# Mutating a minibinder against bacterial dUTPase

Target sequence: MDLEVLIIAQDGFEPIYAKPGDAGCDLRSTNELVIPAGERMLVHTGLKLAMPDGYVGLVHPRSGLAAKHGITVLNSPGTVDAGYRGEIMVTLLNTSAEDFHIEVGDRIAQLLFQKVERARFIAVNELPESSRGESGFGSSGRS

Starting binder sequence: DEDLTFEEAQREHQYLAEQILRALEASGYRDPLLQRVYRIFRQAAALGEEYYYRQYVKYGRRFLARWRAR

Predicted complex (target, then binder):
């Protein structure tokens, strides 16, 4: 069954899954903006939401903006806690040498929802043995 | 200036918006880039958020320096 998420959104700015099977829904800018070359900019989406406990919202860059224009989400994935009721804001980073202009309604990021666990930490003086041990990348063979 | 107070950033933002407007007027209100940059400054002022004042003071200074050097 689908996850039920309550939203408050400006008309025309509701998050939408553009195609069947898309993992993320579109986030749109409510403002016209410029992101200067090499700078970051905070972007309003006009979206507030309430997801059930045990879930997290993740704000990811759009692949097209990254590939074509060097635009990413600075703190990707932007983490939205289940209890957060404020506006979802997106921090975009322009890694290119050109200023990047955003129009009102442009899709500037995507939002994914996932189940997430809250750990209970048990402090110990020694960890159990494992086949990986303290071995790092590449020690277990071909990845 | 990175050390500006909120009130100083607001005043500098307004000053830069006025300079952009003067450049737009000199173009006969026809330059599309100046039109867009002026709209962005007006929108930032309408939002009234300290973050945007500071970011657009930085941008506005750089933009005008480049524009006048053309």
């Amino acid at each position: 069954m689908d996850l039920e998420v309550l939203i408050i959104a400006q008309d025309g700015f509701e998050p939408i899954y553009a195609k069947p099977g898309d993992a993320g829904c579109d986030l749109r800018s409510t403002n016209e903006l410029v992101i200067p070359a090499g700078e970051r900019m905070l972007v309003h989406t006009g979206l507030k939401l309430a997801m059930p406990d045990g879930y997290v919202g993740l704000v990811h860059p759009r692949s097209g903006l990254a590939a074509k224009h060097g635009i990413t989400v600075l703190n990707s994935p932007g983490t939205v806690d289940a209890g957060y009721r404020g506006e979802i804001m997106v921090t975009l980073l322009n890694t290119s040498a050109e200023d990047f202009h955003i129009e009102v309604g442009d899709r500037i990021a995507q939002l994914l929802f996932q189940k997430v666990e809250r750990a209970r930490f048990i402090a110990v003086n020694e960890l159990p043995e494992s086949s990986r041990g303290e071995s790092g990348f590449g020690s277990s063979g071909r990845s | 200036d990175e050390d500006l107070t909120f009130e100083e950033a607001q005043r500098e933002h307004q000053y830069l918006a006025e300079q952009i407007l003067r450049a737009l007027e000199a173009s006969g209100y026809r330059d599309p880039l100046l039109q867009r940059v002026y709209r962005i400054f007006r929108q930032a002022a309408a939002l009234g958020e300290e973050y945007y004042y500071r970011q657009y003071v930085k941008y506005g200074r750089r933009f005008l320096a480049r524009w006048r050097a053309r």

The target is a bacterial deoxyuridine 5'-triphosphate nucleotidohydrolase (dUTPase). Its site spans strands and loops, combining nonpolar residues (Leu33, Val34, Pro36, Ala37, Met41, Leu42) with acidic ones (Glu32, Glu39, Asp99, Glu103), along with Asn31, Arg40, His44 and His101. The 70-residue binder meets this surface mainly with helices 2 and 3.

All structures and binding outcomes here are computed predictions, and none has been measured. Each mutant is made from and compared with the parent, the best design so far.

## p.Tyr51Phe/p.Gln55Glu

In binder helix 3, Tyr51 rests against target Met41 and Leu42, while Gln55 touches target Met41 and hydrogen-bonds to the Arg40 backbone. The two mutations together are predicted to strengthen binding, and this mutant becomes the parent.

Phe51 keeps both contacts, suggesting that the ring suffices without its hydroxyl. Glu55 forms a salt bridge with target Arg40 but sits near the like charge of target Glu39, which loses its bridge to binder Lys58. Neither mutation can be credited alone.

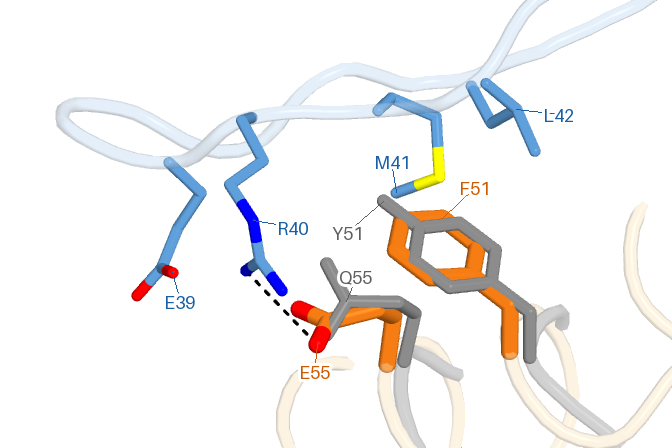
Close-up of p.Tyr51Phe/p.Gln55Glu, with old side chains gray, new ones orange, and target Glu39, Arg40, Met41 and Leu42 blue. These views use one predicted model apiece and draw its polar contacts as dashes; the text follows the consensus of the predictions, so the two can differ.

## p.Leu33Asn/p.Arg39Asn/p.Gln43Lys/p.Tyr59Val

In helix 2, binder Leu33 grazes target His101, Arg39 pairs with target Glu32, and Gln43 hydrogen-bonds to that glutamate's backbone. Tyr59, in helix 3, covers target Val34 and Pro36. Replacing all four brings a large predicted loss.

The mutant cannot be placed reliably on the target. Losing both a salt bridge and an aromatic cover may be responsible.

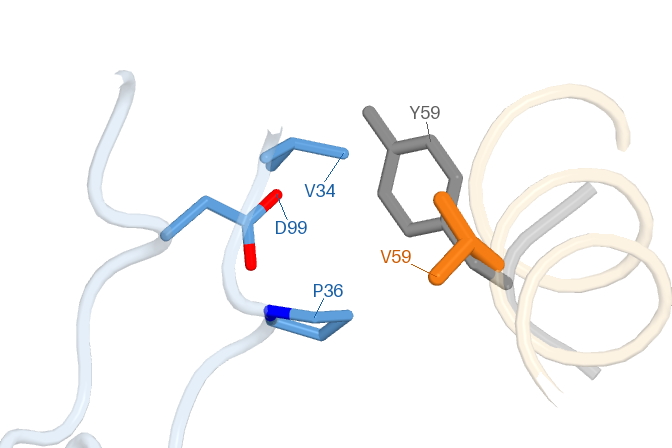
p.Tyr59Val laid onto the parent's pose, beside target Val34, Pro36 and Asp99.

## p.Gln43Arg/p.Glu55Leu/p.Tyr56Phe

Binder Gln43 bonds to the backbone of target Glu32, and Glu55 pairs with target Arg40. Tyr56, in helix 3, lies against target Val34 and Met41 and hydrogen-bonds to the Val34 backbone. This combination is predicted to be very harmful, so the parent stays.

No dependable binding mode emerges. Leucine cannot form the salt bridge and phenylalanine lacks the hydroxyl, so missing polar contacts are a plausible cause.

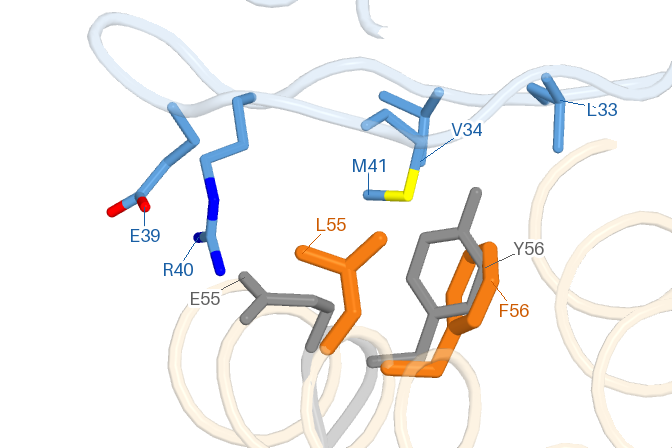
p.Glu55Leu/p.Tyr56Phe overlaid on the parent's pose, with target Val34, Arg40 and Met41.

## p.Gln43Glu/p.Glu49Leu/p.Arg62Asn/p.Arg66Leu

Binder Gln43 contacts target Glu32, and the loop residue Glu49 hydrogen-bonds to target His44. In helix 3, Arg62 bridges to target Glu39 and Arg66 just reaches target Asp99. The mutations are predicted to weaken binding greatly.

The new contacts are uncertain. Removing two arginines and putting a carboxylate beside target Glu32 probably suits this acidic surface poorly.

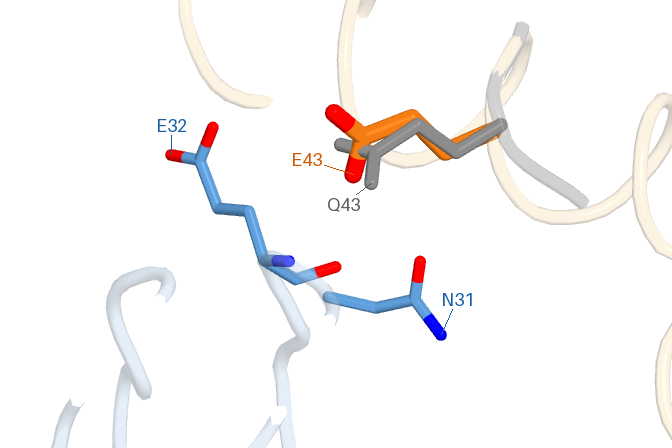
p.Gln43Glu on the parent's pose, near target Asn31 and Glu32.

## p.Leu21Arg

Binder Leu21 lies in helix 1 and has no consistent target contact. Arginine here is predicted to be harmful, and the parent is kept.

Arg21 makes no stable contact either, so the interface does not explain the result.

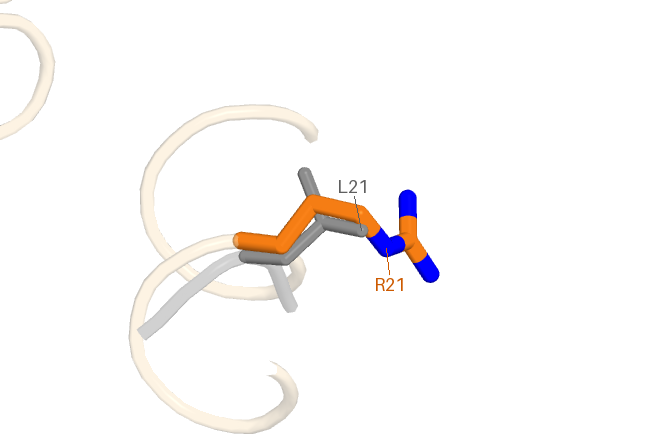
p.Leu21Arg, with no target residue near enough to draw.

## p.Ile40Val/p.Lys58Gln/p.Arg66Tyr

Binder Ile40, in helix 2, nestles against target Glu32, Leu33 and Val34. In helix 3, Lys58 sits near the like charge of target Arg40, and Arg66 brushes target Asp99. The result is a large predicted loss.

The mutant has no well-defined position on the target. The shorter valine may leave a gap, and losing two positive charges may reduce attraction to the site.

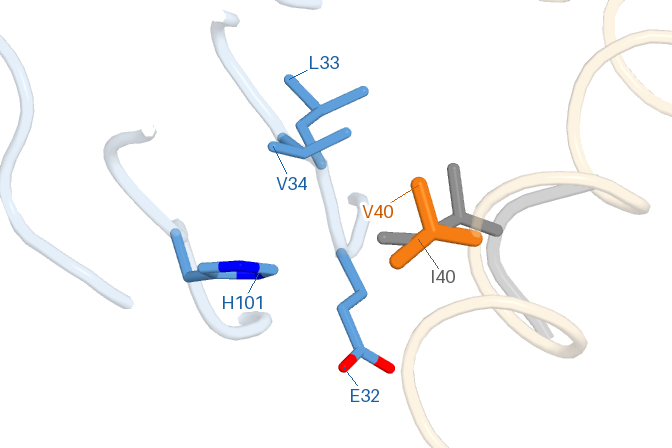
p.Ile40Val laid onto the parent's pose, with target Glu32, Leu33, Val34 and His101.

## p.Leu47Phe/p.Glu49Phe

Binder Leu47, in helix 2, lightly touches target Asn31 and His44, and Glu49 hydrogen-bonds to the same histidine. Two phenylalanines here are predicted to weaken binding sharply.

No trustworthy complex is obtained. The rings may be too bulky for this polar part of the site.

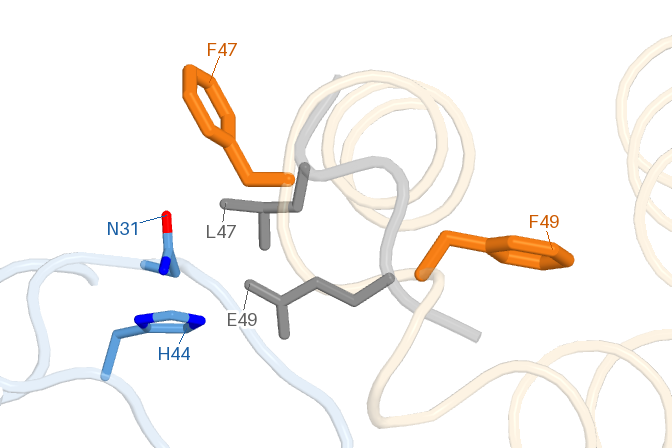
p.Leu47Phe/p.Glu49Phe on the parent's pose, beside target Asn31 and His44.

## p.Arg22Glu/p.Glu55Gln/p.Trp67Ile

Binder Arg22 (helix 1) and Trp67 (helix 3) make no lasting target contact, while Glu55 pairs with target Arg40 close to the acidic Glu39. This set is predicted to be helpful and is carried forward.

The restored Gln55 again bonds to the backbone of target Arg40. Binder Lys58 regains its bridge to target Glu39, and Tyr52 touches target Leu33. Relief of charge repulsion may contribute, although Glu22 and Ile67 could also matter without contacting the target.

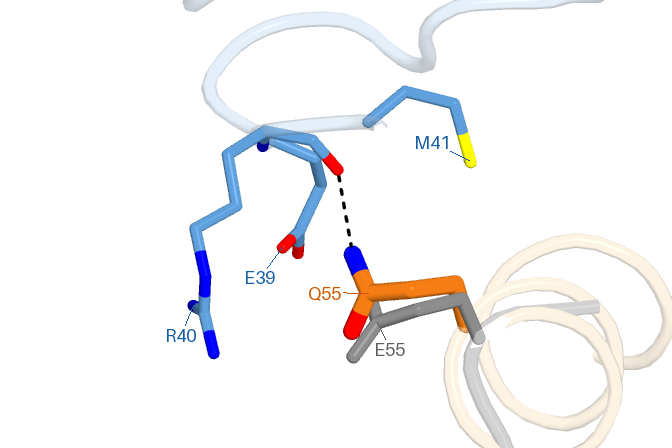
p.Glu55Gln with target Glu39, Arg40 and Met41.

## p.Ala9Val/p.Leu21Arg/p.Leu47Met/p.Tyr53Leu

Binder Leu47 grazes target Asn31, whereas Ala9 and Leu21 in helix 1 and Tyr53 in helix 3 have no regular target partner. The four mutations give a predicted gain and a new parent.

Met47 only skims target Asn31 and His44, the others still lack stable contacts, and binder Tyr52 leaves target Leu33. None of this explains the gain. Since p.Leu21Arg alone is predicted to be harmful, the changed background apparently offsets or alters its effect.

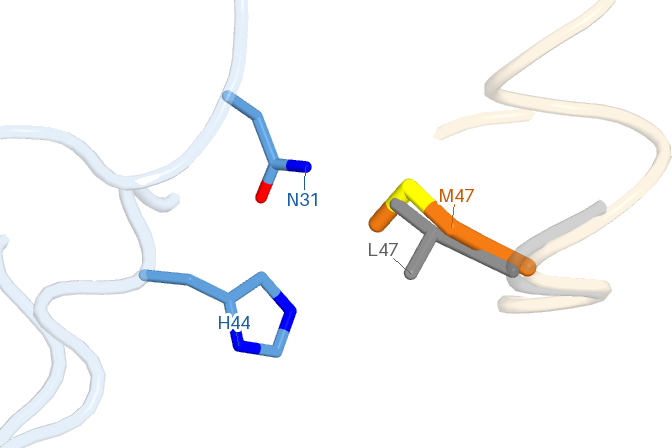
p.Leu47Met beside target Asn31 and His44.

## p.Arg36Phe/p.Ile40Ser/p.Phe51Asn

Binder Arg36, in helix 2, bridges to target Glu32 and Glu103 and leans on His101. Binder Ile40 covers target Glu32 through Val34, and Phe51 covers target Arg40 through Leu42. Changing all three is predicted to be very harmful.

The binder's placement becomes uncertain, plausibly because two nonpolar contacts go to small polar residues while the salt bridges disappear.

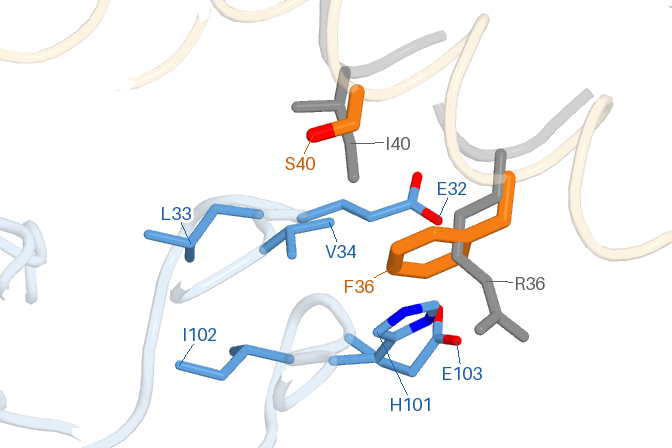
p.Arg36Phe/p.Ile40Ser with target Glu32, Leu33, Val34, His101 and Glu103.

## p.Gln55Tyr

Binder Gln55 hydrogen-bonds to the backbone of target Arg40 and touches Met41. This single mutation causes a large predicted loss.

Tyr55 lies against both target residues but makes no hydrogen bond, and binder Phe51 loses contact with target Arg40. Added packing of binder Met47 on target Asn31 and Tyr52 on target Leu33 does not compensate. The position seems to need a slimmer side chain that makes a polar link to Arg40.

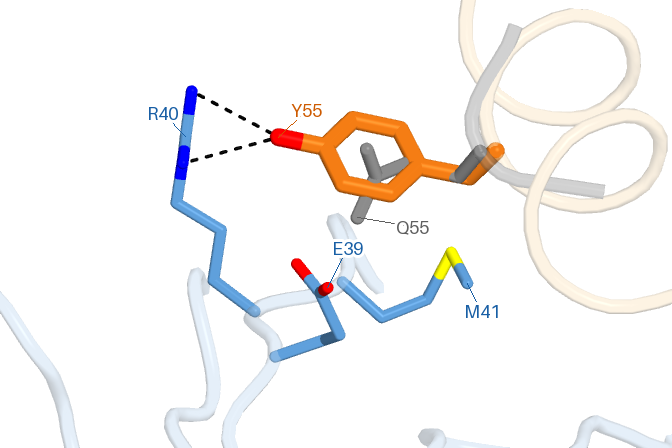
p.Gln55Tyr next to target Glu39, Arg40 and Met41.

## p.Glu49Asp

Binder Glu49 touches target His44 and hydrogen-bonds to it. Shortening it is predicted to be harmless but no improvement, so the parent keeps glutamate.

Asp49 has no persistent target contact. The bond to His44 therefore appears dispensable, at least when the negative charge remains.

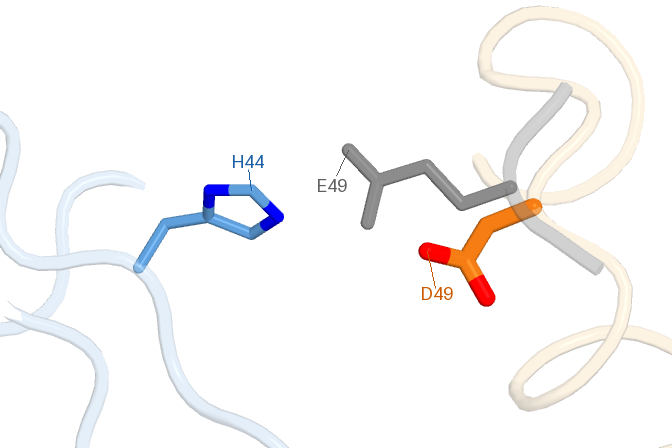
p.Glu49Asp with target His44.

## p.Leu33Phe/p.Arg36Ser/p.Ile40Arg/p.Glu49Lys

Binder Leu33 brushes target His101, Arg36 pairs with target Glu32 and Glu103, Ile40 covers target Glu32 through Val34, and Glu49 bonds to target His44. Together these mutations are predicted to weaken binding severely.

No reliable arrangement is found. Serine cannot replace the salt bridges, and a long, charged arginine probably fits poorly where isoleucine meets nonpolar residues.

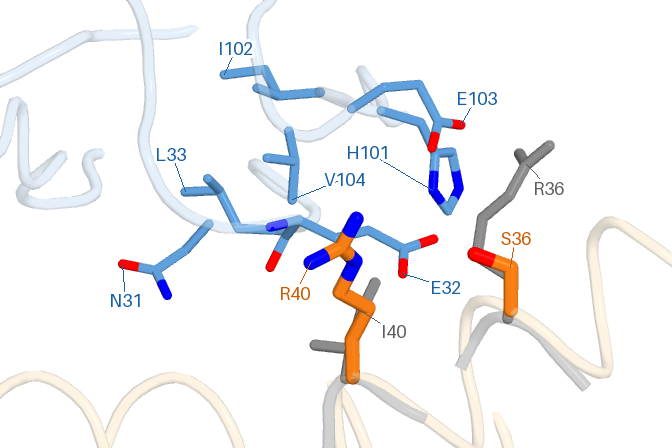
p.Arg36Ser/p.Ile40Arg on the parent's pose, with target Glu32, Leu33, His101 and Glu103.

## p.Arg39Ala/p.Gln43Lys/p.Arg62Tyr

Binder Arg39 and Arg62 form salt bridges with target Glu32 and Glu39, respectively. Binder Gln43 hydrogen-bonds to target Asn31 and the Glu32 backbone. A large predicted loss follows their replacement.

The complex is too uncertain to show new contacts. Depriving two target carboxylates of arginine partners is one likely cause, and losing the glutamine amide is another.

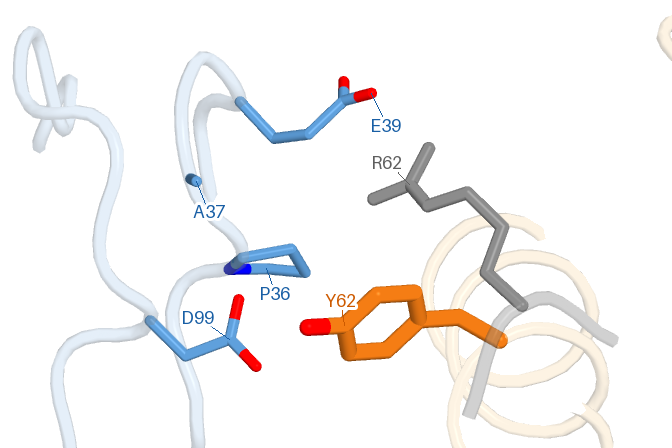
p.Arg62Tyr overlaid on the parent's pose, near target Pro36, Ala37, Glu39 and Asp99.

## p.Glu49Leu/p.Phe51Gln

Binder Glu49 bonds to target His44, and Phe51 lies across target Arg40, Met41 and Leu42. This pair of mutations is predicted to be very harmful.

The mutant settles into no clear pose. Because p.Glu49Asp gives up the His44 contact harmlessly, suspicion falls on the missing ring, though leucine in the loop may carry its own cost.

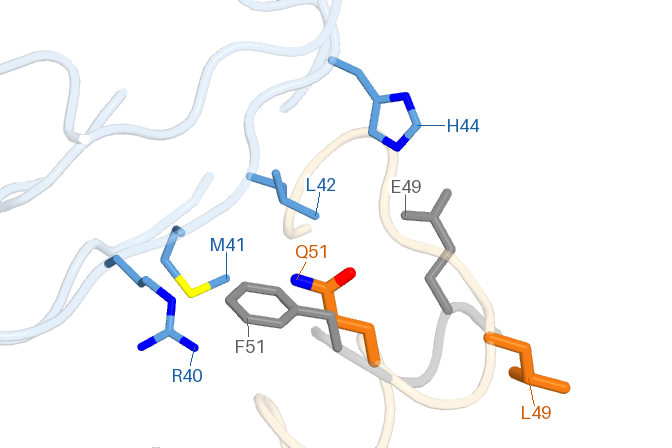
p.Glu49Leu/p.Phe51Gln on the parent's pose, with target Arg40, Met41, Leu42 and His44.

## p.Arg36Ala

Binder Arg36 rests on target His101 and bridges to Glu32 and Glu103. Trimming it to alanine is predicted to weaken binding greatly.

This change alone leaves the binder without a convincing placement. Arginine's reach and charge probably anchor helix 2, which could also help explain the earlier mutants that replace it.

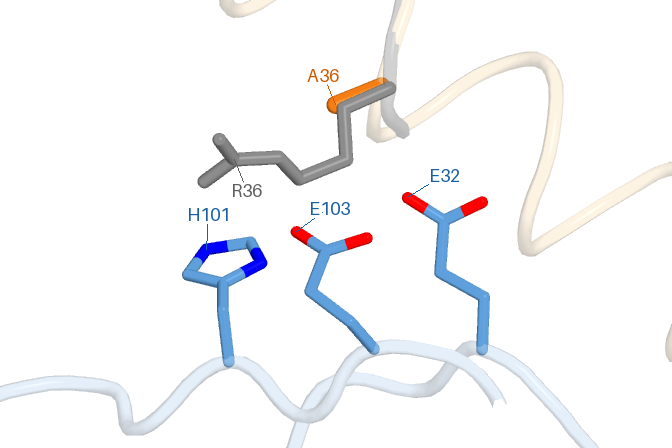
p.Arg36Ala laid onto the parent's pose, beside target Glu32, His101 and Glu103.

## p.Tyr29Gly

Binder Tyr29 sits in the loop between helices 1 and 2, with no consistent target contact. Glycine is predicted to be helpful, and this mutant becomes the parent.

Gly29 makes no stable contact either, so the interface offers no explanation. Glycine's backbone freedom may ease the turn between the helices.

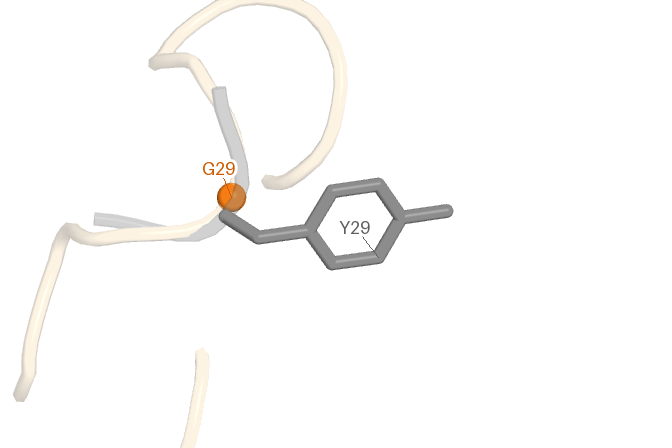
p.Tyr29Gly, with no target residue close enough to show.

## p.Arg36Tyr/p.Val37Tyr

In this parent, binder Arg36 pairs with target Glu32 and rests on His101, which the neighboring binder Val37 only grazes. The two tyrosines bring a large predicted loss.

Both rings contact target Val34 and His101. Tyr36 also touches target Glu32 and hydrogen-bonds to the backbones of target Leu33 and Ile102. The salt bridge is gone, however, and the added contacts apparently cannot replace it.

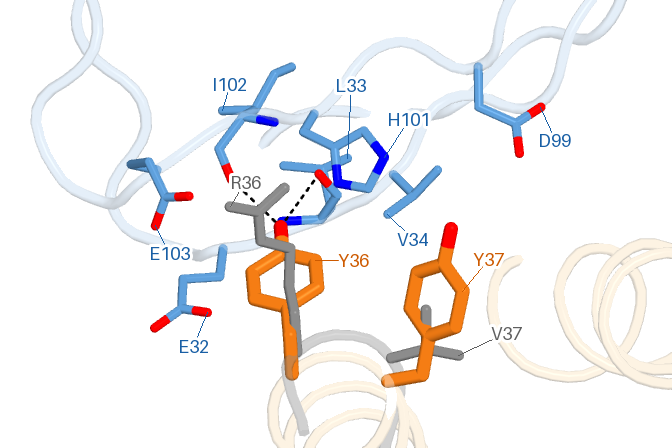
p.Arg36Tyr/p.Val37Tyr with target Glu32, Leu33, Val34, His101 and Ile102.

## p.Gln43Asp/p.Phe51Tyr

Binder Gln43 touches target Asn31 and bonds to the Glu32 backbone, while binder Phe51 covers target Arg40 through Leu42. These mutations are predicted to weaken binding and are not kept.

Asp43 loses the glutamine's contacts and puts a negative charge near target Glu32. Tyr51 keeps target Met41 and Leu42, loses Arg40 and adds a hydrogen bond to the Leu42 backbone. Repulsion at Asp43 is a likely cause, but the return to tyrosine may contribute.

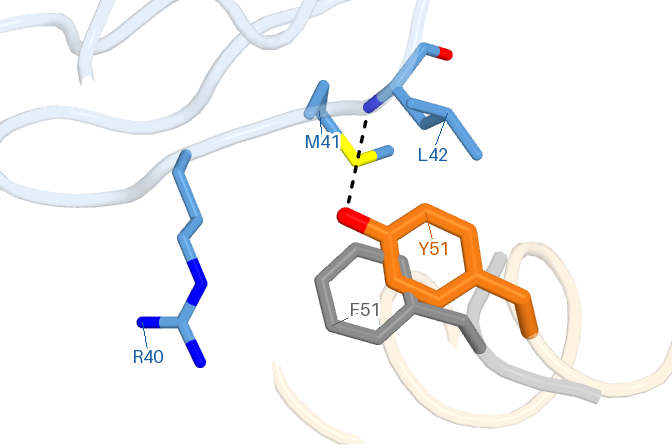
p.Phe51Tyr beside target Arg40, Met41 and Leu42.

## The final design

The best design is the p.Tyr29Gly mutant: DEDLTFEEVQREHQYLAEQIREALEASGGRDPLLQRVYRIFRQAAAMGEEFYLRQYVKYGRRFLARIRAR

Relative to the start, it carries p.Ala9Val/p.Leu21Arg/p.Arg22Glu/p.Tyr29Gly/p.Leu47Met/p.Tyr51Phe/p.Tyr53Leu/p.Trp67Ile. Together these give a large predicted gain, with a confidently modelled interface. Most make no stable target contact, so they may act through the binder's own fold.

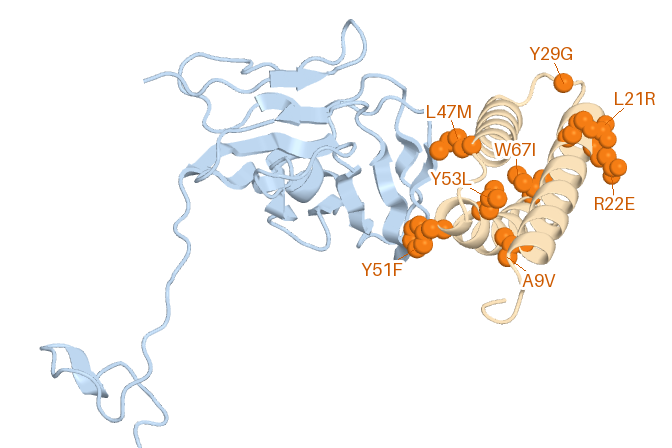
The final complex, with the target pale blue, the binder pale orange and side chains that differ from the start as orange spheres.

## What this target wants from a binder

On helix 2, the predictions favor positive charge facing target Glu32, supplied by binder Arg36 and Arg39. The evidence is clearest for Arg36, the only one of the two mutated alone. Nearby, they favor the nonpolar Ile40 against target Leu33 and Val34, and the neutral amide of Gln43 at the target Glu32 backbone, though both preferences are inferred from combined mutations.

On helix 3, the favored designs cover target Val34, Pro36, Met41 and Leu42 with the aromatic rings of binder Phe51, Tyr52, Tyr56 and Tyr59. Binder Tyr52, Gln55 and Tyr56 hydrogen-bond to the target backbone, while Lys58 and Arg66 pair with target Glu39 and Asp99. In the binder loop, position 49 tolerates either acidic residue.

The predictions argue against stripping arginines from the interface, placing a carboxylate beside target Glu32, making binder positions 40 and 51 small or strongly polar, and trading the polar contacts of Arg36 or Gln55 for aromatic bulk.